Q: The target is a DNA-binding helix-turn-helix protein from Providencia: MHTMIEIDDKNPSSKKGITIYTKAVGYEIYLLRKRRLLSGKELANLLNISQQQVSRYERGICNITIDMLIQVLNVLKMPIQDFLDRAIIRVSIMKFKLNSIGSKDISLLKNNFVK

The starting binder is a nanobody: QVQLVESGGGLVQPGGSLRLSCAASGFTSPTSYNYVMGWFRQAPGQGLEAVAAITYSGRTAYYADSVKGRFTISRDNSKNTLYLQMNSLRAEDTAVYYCAALTINFAGGSNDPVYWGQGTLVTVSS

The predicted pose of the binder on its target:
């Protein structure tokens, strides 16, 4: 059984290559770091990168290479298969929410009228 | 066409249990496509909340913090059915619960088809 992730090159962000997948991967890294009770600085030291770069990965504002992701997952002791499943679920939840609230016309969804 | 039909909602007292089911139909082959299925809920006057989600393999599941330890998502791929076992129910779990599926196909992107059920009401009240 195979899971196939499609990268949405047609859903542009304000930055080149930043997509819903980038955001999802970053957030899952953040959650893993927190579960390991590591600070961003501690993770950065283990990866030999700056704390600011860890923050950028976790906030999904820059892309991460496959090699760097593998290093992150080795440090955080997460099997890549499990990580990819978690990332796929997160993308799916984001897409479900976008589909449910529809377009950029949020008045149709009534959510911004309920405070 | 693909249809999702929820069942199992109803009135239950606090501390009680319910099991929701979502029967999926209209797929050509459940083993040919990758699906993420999940449960969402909307309480009166509130936005839509993701409750739980699961991959096709069933190996990995997501739970909202508000339901961890009380709810269990599962799926039976031979029956194309998704389940949500809800234990230790609380008044704040009162909502319309929706089943949802995202199918991933080779031609799609962010516009991959998303399917929603019509919802089943769960009321937790003494």
């Amino acid at each position: 059984m195979h899971t196939m992730i499609e990268i949405d090159d047609k859903n542009p962000s304000s930055k080149k290559g930043i997509t819903i997948y980038t955001k999802a991967v970053g957030y899952e890294i953040y959650l893993l770091r927190k579960r390991r009770l590591l600070s961003g600085k501690e993770l950065a030291n283990l990866l030999n990168i700056s704390q600011q770069q860890v923050s950028r990965y976790e906030r999904g504002i820059c892309n991460i290479t496959i090699d760097m992701l593998i290093q992150v997952l080795n440090v955080l002791k997460m099997p890549i298969q499990d990580f990819l499943d978690r990332a796929i679920i997160r993308v799916s939840i984001m897409k479900f929410k976008l589909n449910s609230i529809g377009s950029k016309d949020i008045s149709l969804l009534k959510n911004n009228f309920v405070k | 066409q693909v249809q999702l039909v929820e069942s199992g909602g109803g009135l239950v007292q606090p501390g009680g249990s319910l099991r929701l089911s979502c029967a999926a139909s209209g797929f050509t082959s459940p083993t040919s496509y990758n699906y993420v299925m999940g449960w969402f809920r909307q309480a009166p006057g509130q936005g839509l909340e993701a409750v739980a989600a699961i991959t096709y393999s069933g190996r990995t599941a997501y739970y909202a913090d508000s339901v961890k330890g009380r709810f269990t998502i599962s799926r039976d791929n031979s029956k194309n059915t998704l389940y949500l076992q809800m234990n230790s129910l609380r008044a704040e779990d009162t909502a319309v619960y929706y089943c949802a599926a995202l199918t991933i196909n080779f031609a799609g992107g962010s516009n991959d088809p998303v399917y929603w059920g019509q919802g089943t009401l769960v009321t937790v009240s003494s």

Where do they meet?

A: Mainly along a helical stretch of the target that presents Asp85, Ile89, Ser92, Ile93, Lys95 and Phe96 to the nanobody's CDR loops and framework. Numbering is sequential along each chain. None of these binders has been made or tested, so structures and outcomes alike are predictions.

Q: What does the first trial, A53S/Y56F/S110F, do to the binder?

A: Ala53 in CDR2 rests against target Ile93, while binder Tyr56 and Ser110 have no steady partner. Predicted affinity is lower, so the start remains the parent, the design each trial builds on. The model cannot place this variant reliably, which leaves the cause unclear.

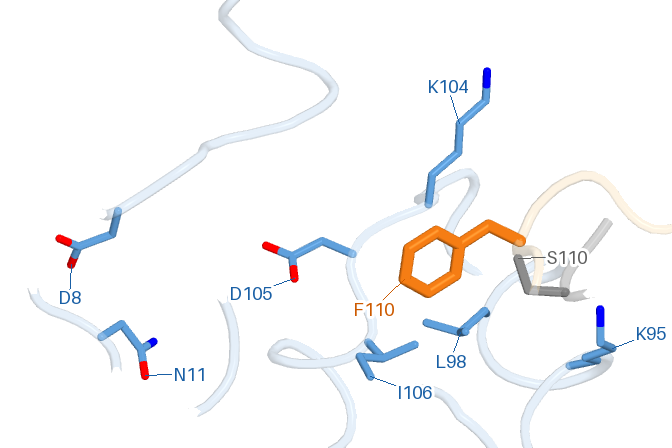
S110F near target Asp8, Lys95 and Leu98, with the old side chain gray, the new one orange and target residues blue. The close-ups each come from a single predicted structure, whose polar contacts are dashed; the text goes by what most predictions agree on, which may be fewer bonds.

Q: And S110G?

A: Ser110, in CDR3, has no lasting contact to lose. The prediction is about level, and the parent stays. The binder shifts, with Gly110 only grazing target Lys95.

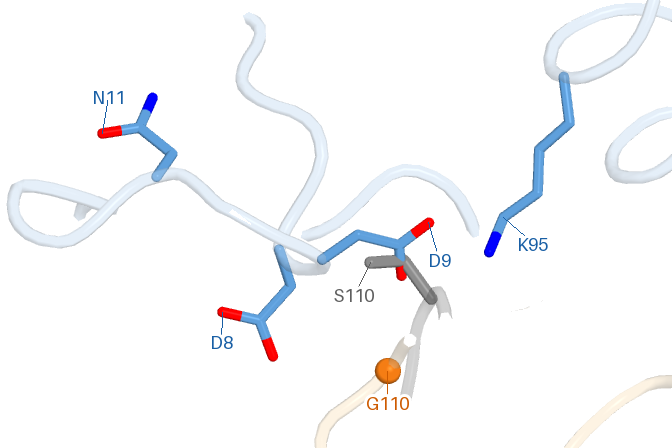
S110G beside target Asp8, Asp9, Asn11 and Lys95.

Q: What about I104N?

A: Ile104 in CDR3 makes no steady contact. Predicted affinity hardly moves, so the change is dropped. In a shifted pose, Asn104 meets target Ile88 and hydrogen-bonds to target Ser92 and Lys95. Those bonds may only repay the cost of shedding water.

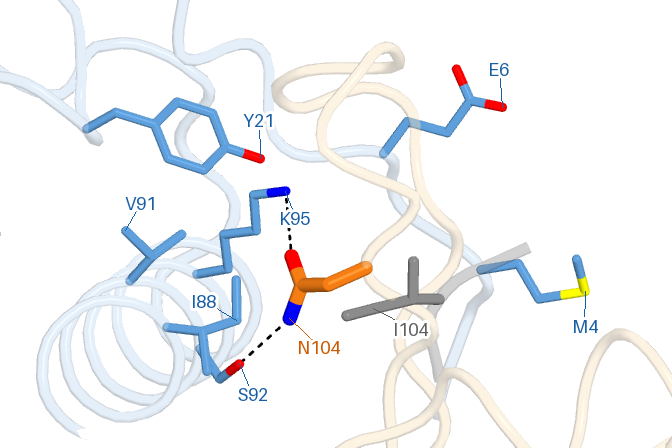
I104N with target Ile88, Ser92 and Lys95.

Q: How does N34L fare?

A: Asn34 in CDR1 has no regular partner on the target. The variant roughly ties in the prediction and is set aside. Leu34 finds no partner either, and the shifted pose separates binder Thr60 from target Arg86.

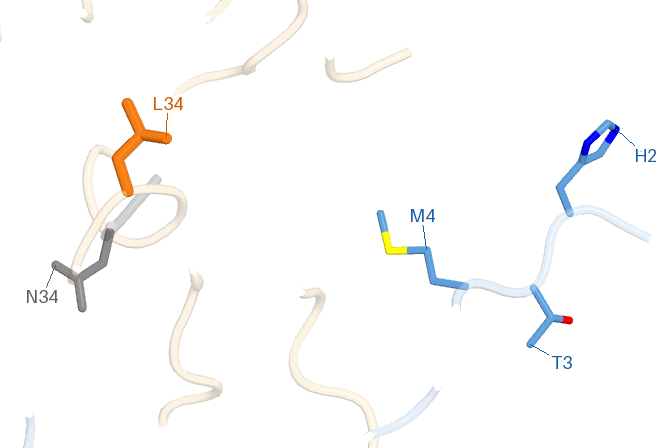
N34L near target His2, Thr3 and Met4.

Q: What does T60I/G108P do?

A: Thr60 in CDR2 hydrogen-bonds to target Asp85 and lies against target Arg86 and Ile89; binder Gly108 is unengaged. Predicted binding is similar, and the parent stands. Ile60 lacks the hydrogen bond but, after a shift, touches target Asp82, Asp85 and Arg86, perhaps an even trade. Pro108 stays unengaged.

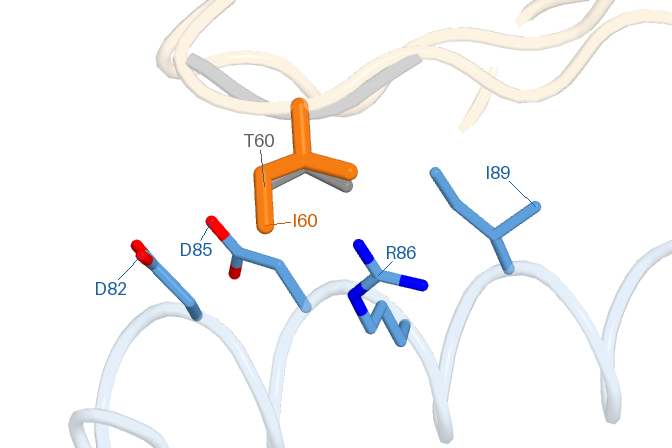
T60I among target Asp82, Asp85, Arg86 and Ile89, with the old binder laid onto the new pose.

Q: And T31S/I104F?

A: Neither Thr31 in CDR1 nor Ile104 holds the target steadily. The pair comes out about even in the prediction and is not kept. Phe104 reaches target Ile88 and Ser31 stays free, while a shift takes binder Thr60 off target Arg86.

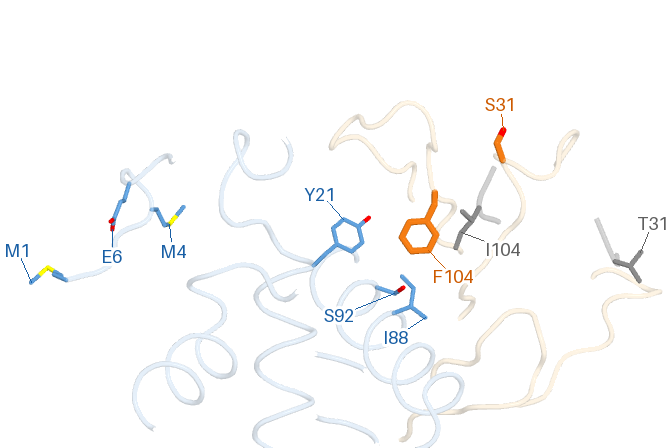
T31S/I104F with target Met4, Tyr21, Ile88 and Ser92.

Q: What about T55I/N105R?

A: Thr55 in CDR2 sits against target Asp85 and Ile89; Asn105 in CDR3 has no steady contact. The pair is predicted to boost binding and becomes the parent. Ile55 keeps the same neighbours, and Arg105 gains none. The pose shifts, parting binder Arg59 from target Asp82 and binder Thr60 from target Arg86. Isoleucine plausibly suits the nonpolar target Ile89 better, but neither change is tested alone.

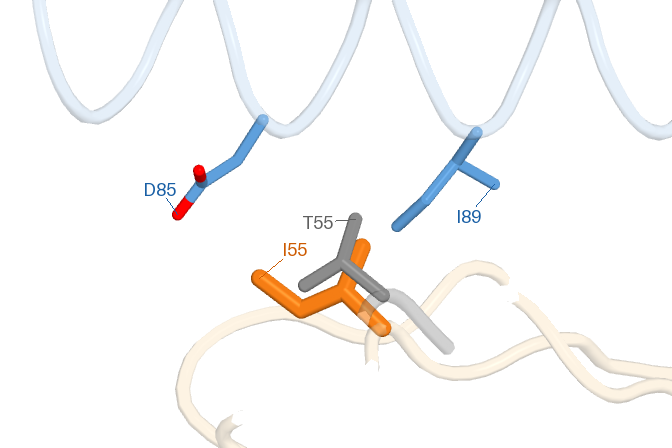
T55I beside target Asp85 and Ile89.

Q: How does A100T/I104F/S110G fare?

A: In CDR3, Ala100 touches target Phe96, Ile104 is free and Ser110 now brushes target Met4. This variant comes out ahead in the prediction and is the new parent. Thr100 stays on target Phe96, Phe104 meets target Ile88 and Gly110 is unengaged. Binder Asp112 gains a hydrogen bond to target Tyr21 and binder Val114 reaches target Lys95, though binder Ala53 and Leu102 leave target Ile93 and Phe96, respectively. I104F and S110G both appear in earlier neutral trials, but on another parent, so the credit cannot be assigned.

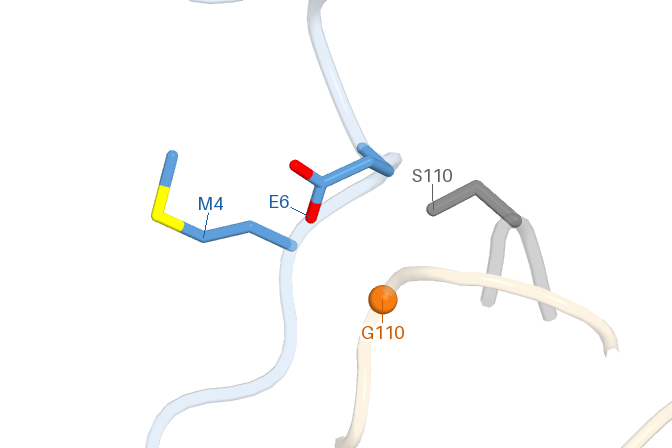
S110G near target Met4 and Glu6, with the old binder laid onto the new pose.

Q: And T100A/T103I?

A: Thr100 contacts target Phe96, while binder Thr103 has no steady partner. Predicted affinity is about the same, so the parent is kept. In a shifted pose, Ala100 still meets that ring and Ile103 is free. Threonine at 100 therefore seems dispensable, unless T103I masks its loss.

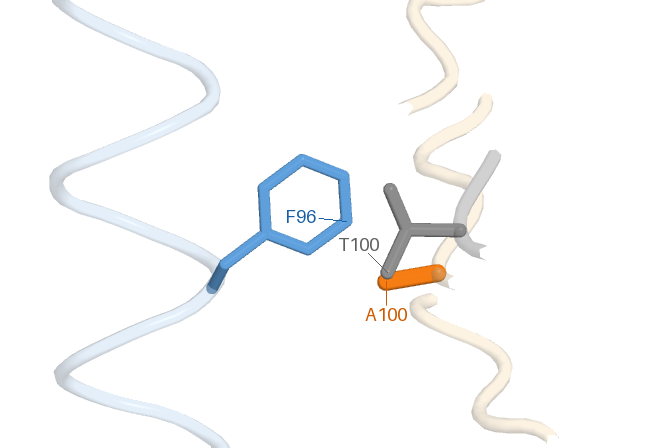
T100A beside target Phe96.

Q: What does I55Y do?

A: Ile55 lies against target Asp85 and Ile89. Predicted affinity is far lower, and isoleucine stays. Tyr55 leans on target Ile88 and Ile89, while binder Tyr35 loses target Ile88. The ring is probably too bulky for a spot that accepts threonine and isoleucine.

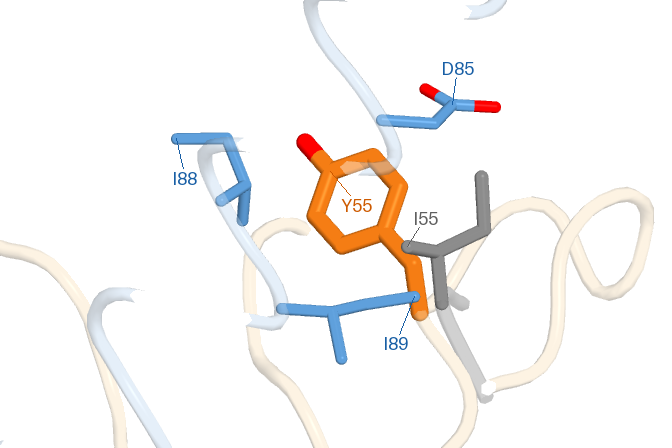
I55Y with target Asp85, Ile88 and Ile89.

Q: What about D112Q?

A: Asp112 in CDR3 forms a salt bridge with target Lys95 and a hydrogen bond with target Tyr21. The prediction is essentially unchanged, and the parent stands. Gln112 hydrogen-bonds to both and to the backbone of target Glu6, so neutral polar contacts can apparently replace the charge pair.

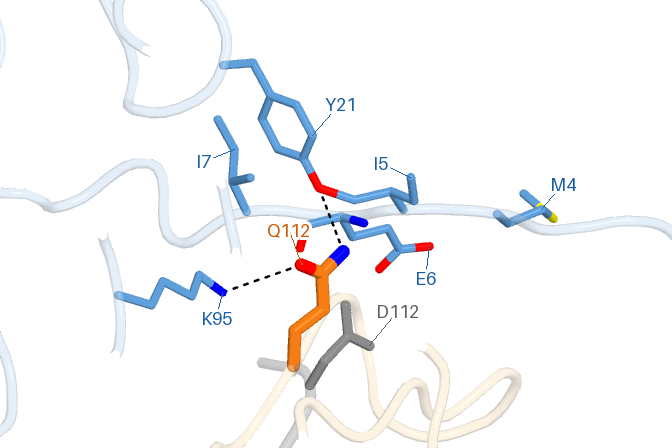
D112Q among target Glu6, Tyr21 and Lys95.

Q: And A101I?

A: Ala101 in CDR3 just brushes target Phe96. The change is predicted to diminish binding and is discarded. Ile101 makes no steady contact, and the pose shifts, costing contacts with target Tyr21, Ile88 and Lys95 despite gains elsewhere. The added bulk may disturb how the loop sits.

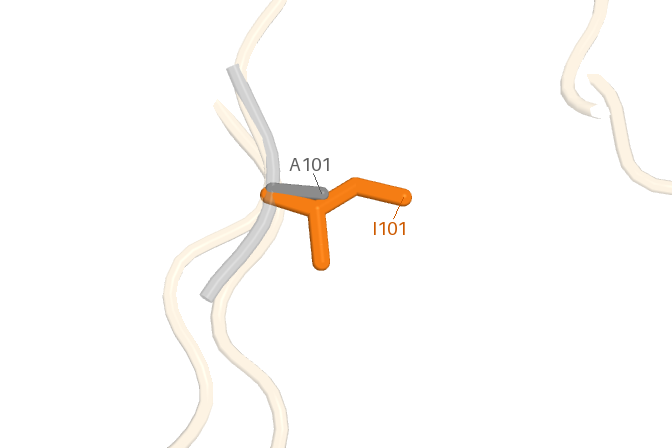
A101I, with the old binder laid onto the new pose and no target residue close enough to draw.

Q: How does N111F fare?

A: Asn111 in CDR3 skims target Glu6 and Lys104. The variant comes out behind in the prediction, leaving the parent in place. Phe111 settles on target Ile88, and its backbone hydrogen-bonds to target Ser92. The binder shifts, and its Tyr35 and Val36 lose those same partners, so the new contacts seem to displace existing ones.

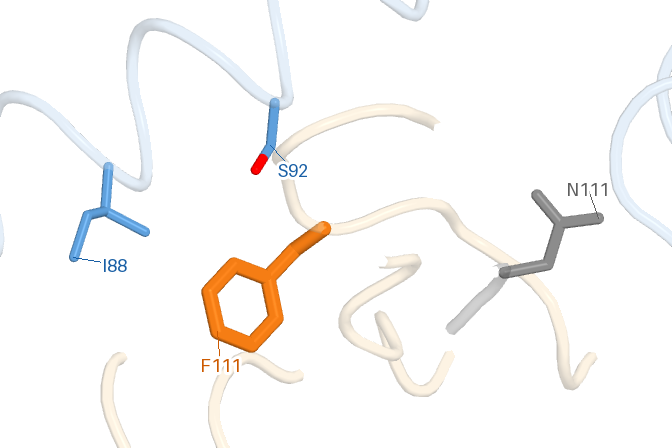
N111F by target Ile88 and Ser92, with the old binder laid onto the new pose.

Q: What does G110N/D112K/Y115V do?

A: In CDR3, Gly110 is free, Asp112 holds target Tyr21 and Lys95, and Tyr115 grazes target Phe96. Predicted affinity is lower, and none of the changes is kept. Asn110 stays free, Lys112 only brushes target Ile7, and Val115 meets target Met4. Binder Trp116 loses its hydrogen bond to target Asn99. Repulsion between Lys112 and target Lys95 is plausible, though the trial does not isolate it.

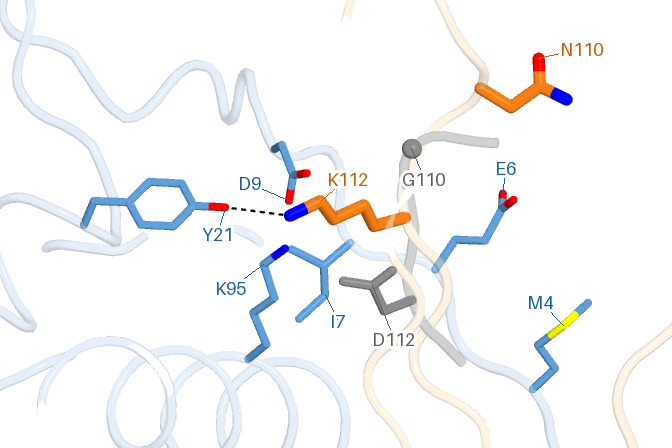
G110N/D112K near target Ile7, Tyr21 and Lys95.

Q: And R59Y/A107L?

A: Arg59 in CDR2 touches target Gln81 and forms a salt bridge with target Asp85; binder Ala107 is unengaged. Predicted binding holds about level, and the parent stays. Tyr59 scarcely reaches target Asp82 and Asp85, and Leu107 finds no partner, suggesting that this salt bridge adds little.

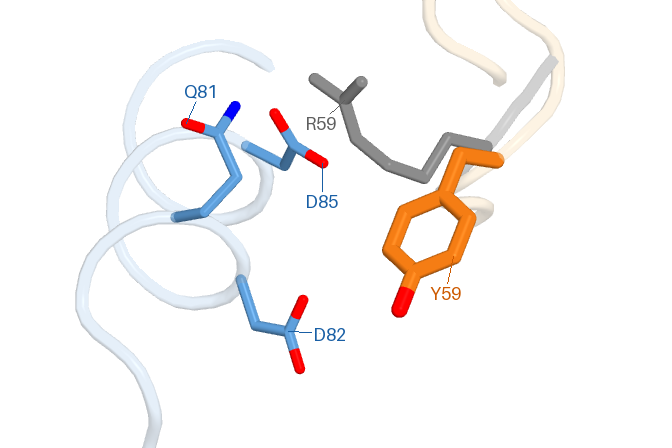
R59Y with target Gln81, Asp82 and Asp85.

Q: What about L102A?

A: Leu102 in CDR3 rests on target Ser92 and Lys95. Predicted affinity is higher, making this the parent. Ala102 sits against target Ser92 and Phe96, and binder Phe104 reaches target Val91, although binder Asp112 lets go of target Tyr21 and Lys95. The smaller side chain probably lets the loop fit the helix more closely.

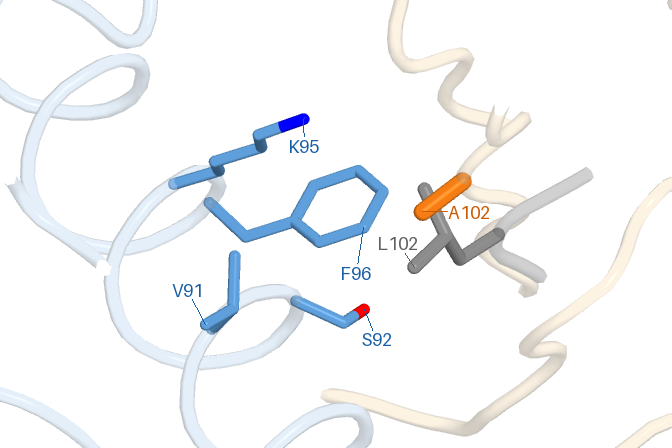
L102A among target Val91, Ser92, Lys95 and Phe96.

Q: Which design ranks highest overall?

A: The one carrying T55I/A100T/L102A/I104F/N105R/S110G, which comes out far ahead of the start in the prediction and has a confidently modelled interface: QVQLVESGGGLVQPGGSLRLSCAASGFTSPTSYNYVMGWFRQAPGQGLEAVAAIIYSGRTAYYADSVKGRFTISRDNSKNTLYLQMNSLRAEDTAVYYCTAATFRFAGGGNDPVYWGQGTLVTVSS

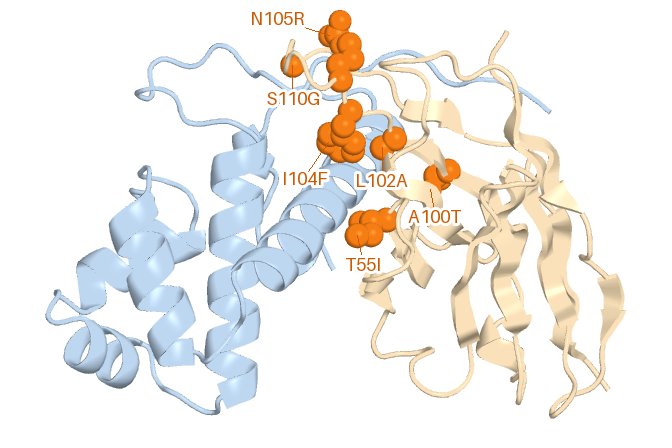
The final complex, with the target pale blue, the binder pale orange and side chains that differ from the start as orange spheres.

Q: What does this target want from a binder?

A: The predictions favor close, largely nonpolar cover along its helix. Binder Val36, Phe40, Ala50, Ile55 and Tyr62 cover the patch formed by target Ile89 and Ile93, while binder Tyr35 and Phe104 meet target Ile88. Target Phe96 is surrounded by binder Phe40, Thr100, Ala102, Val114 and Trp116. Binder Thr60 and Trp116 add hydrogen bonds to target Asp85 and Asn99, respectively.

On the binder, the predictions favor a branched aliphatic side chain at 55 and small ones at 100 to 102, while the salt bridges from 59 and 112 appear optional. They disfavor tyrosine at 55, isoleucine at 101, phenylalanine at 111 and, less certainly, a positive charge at 112.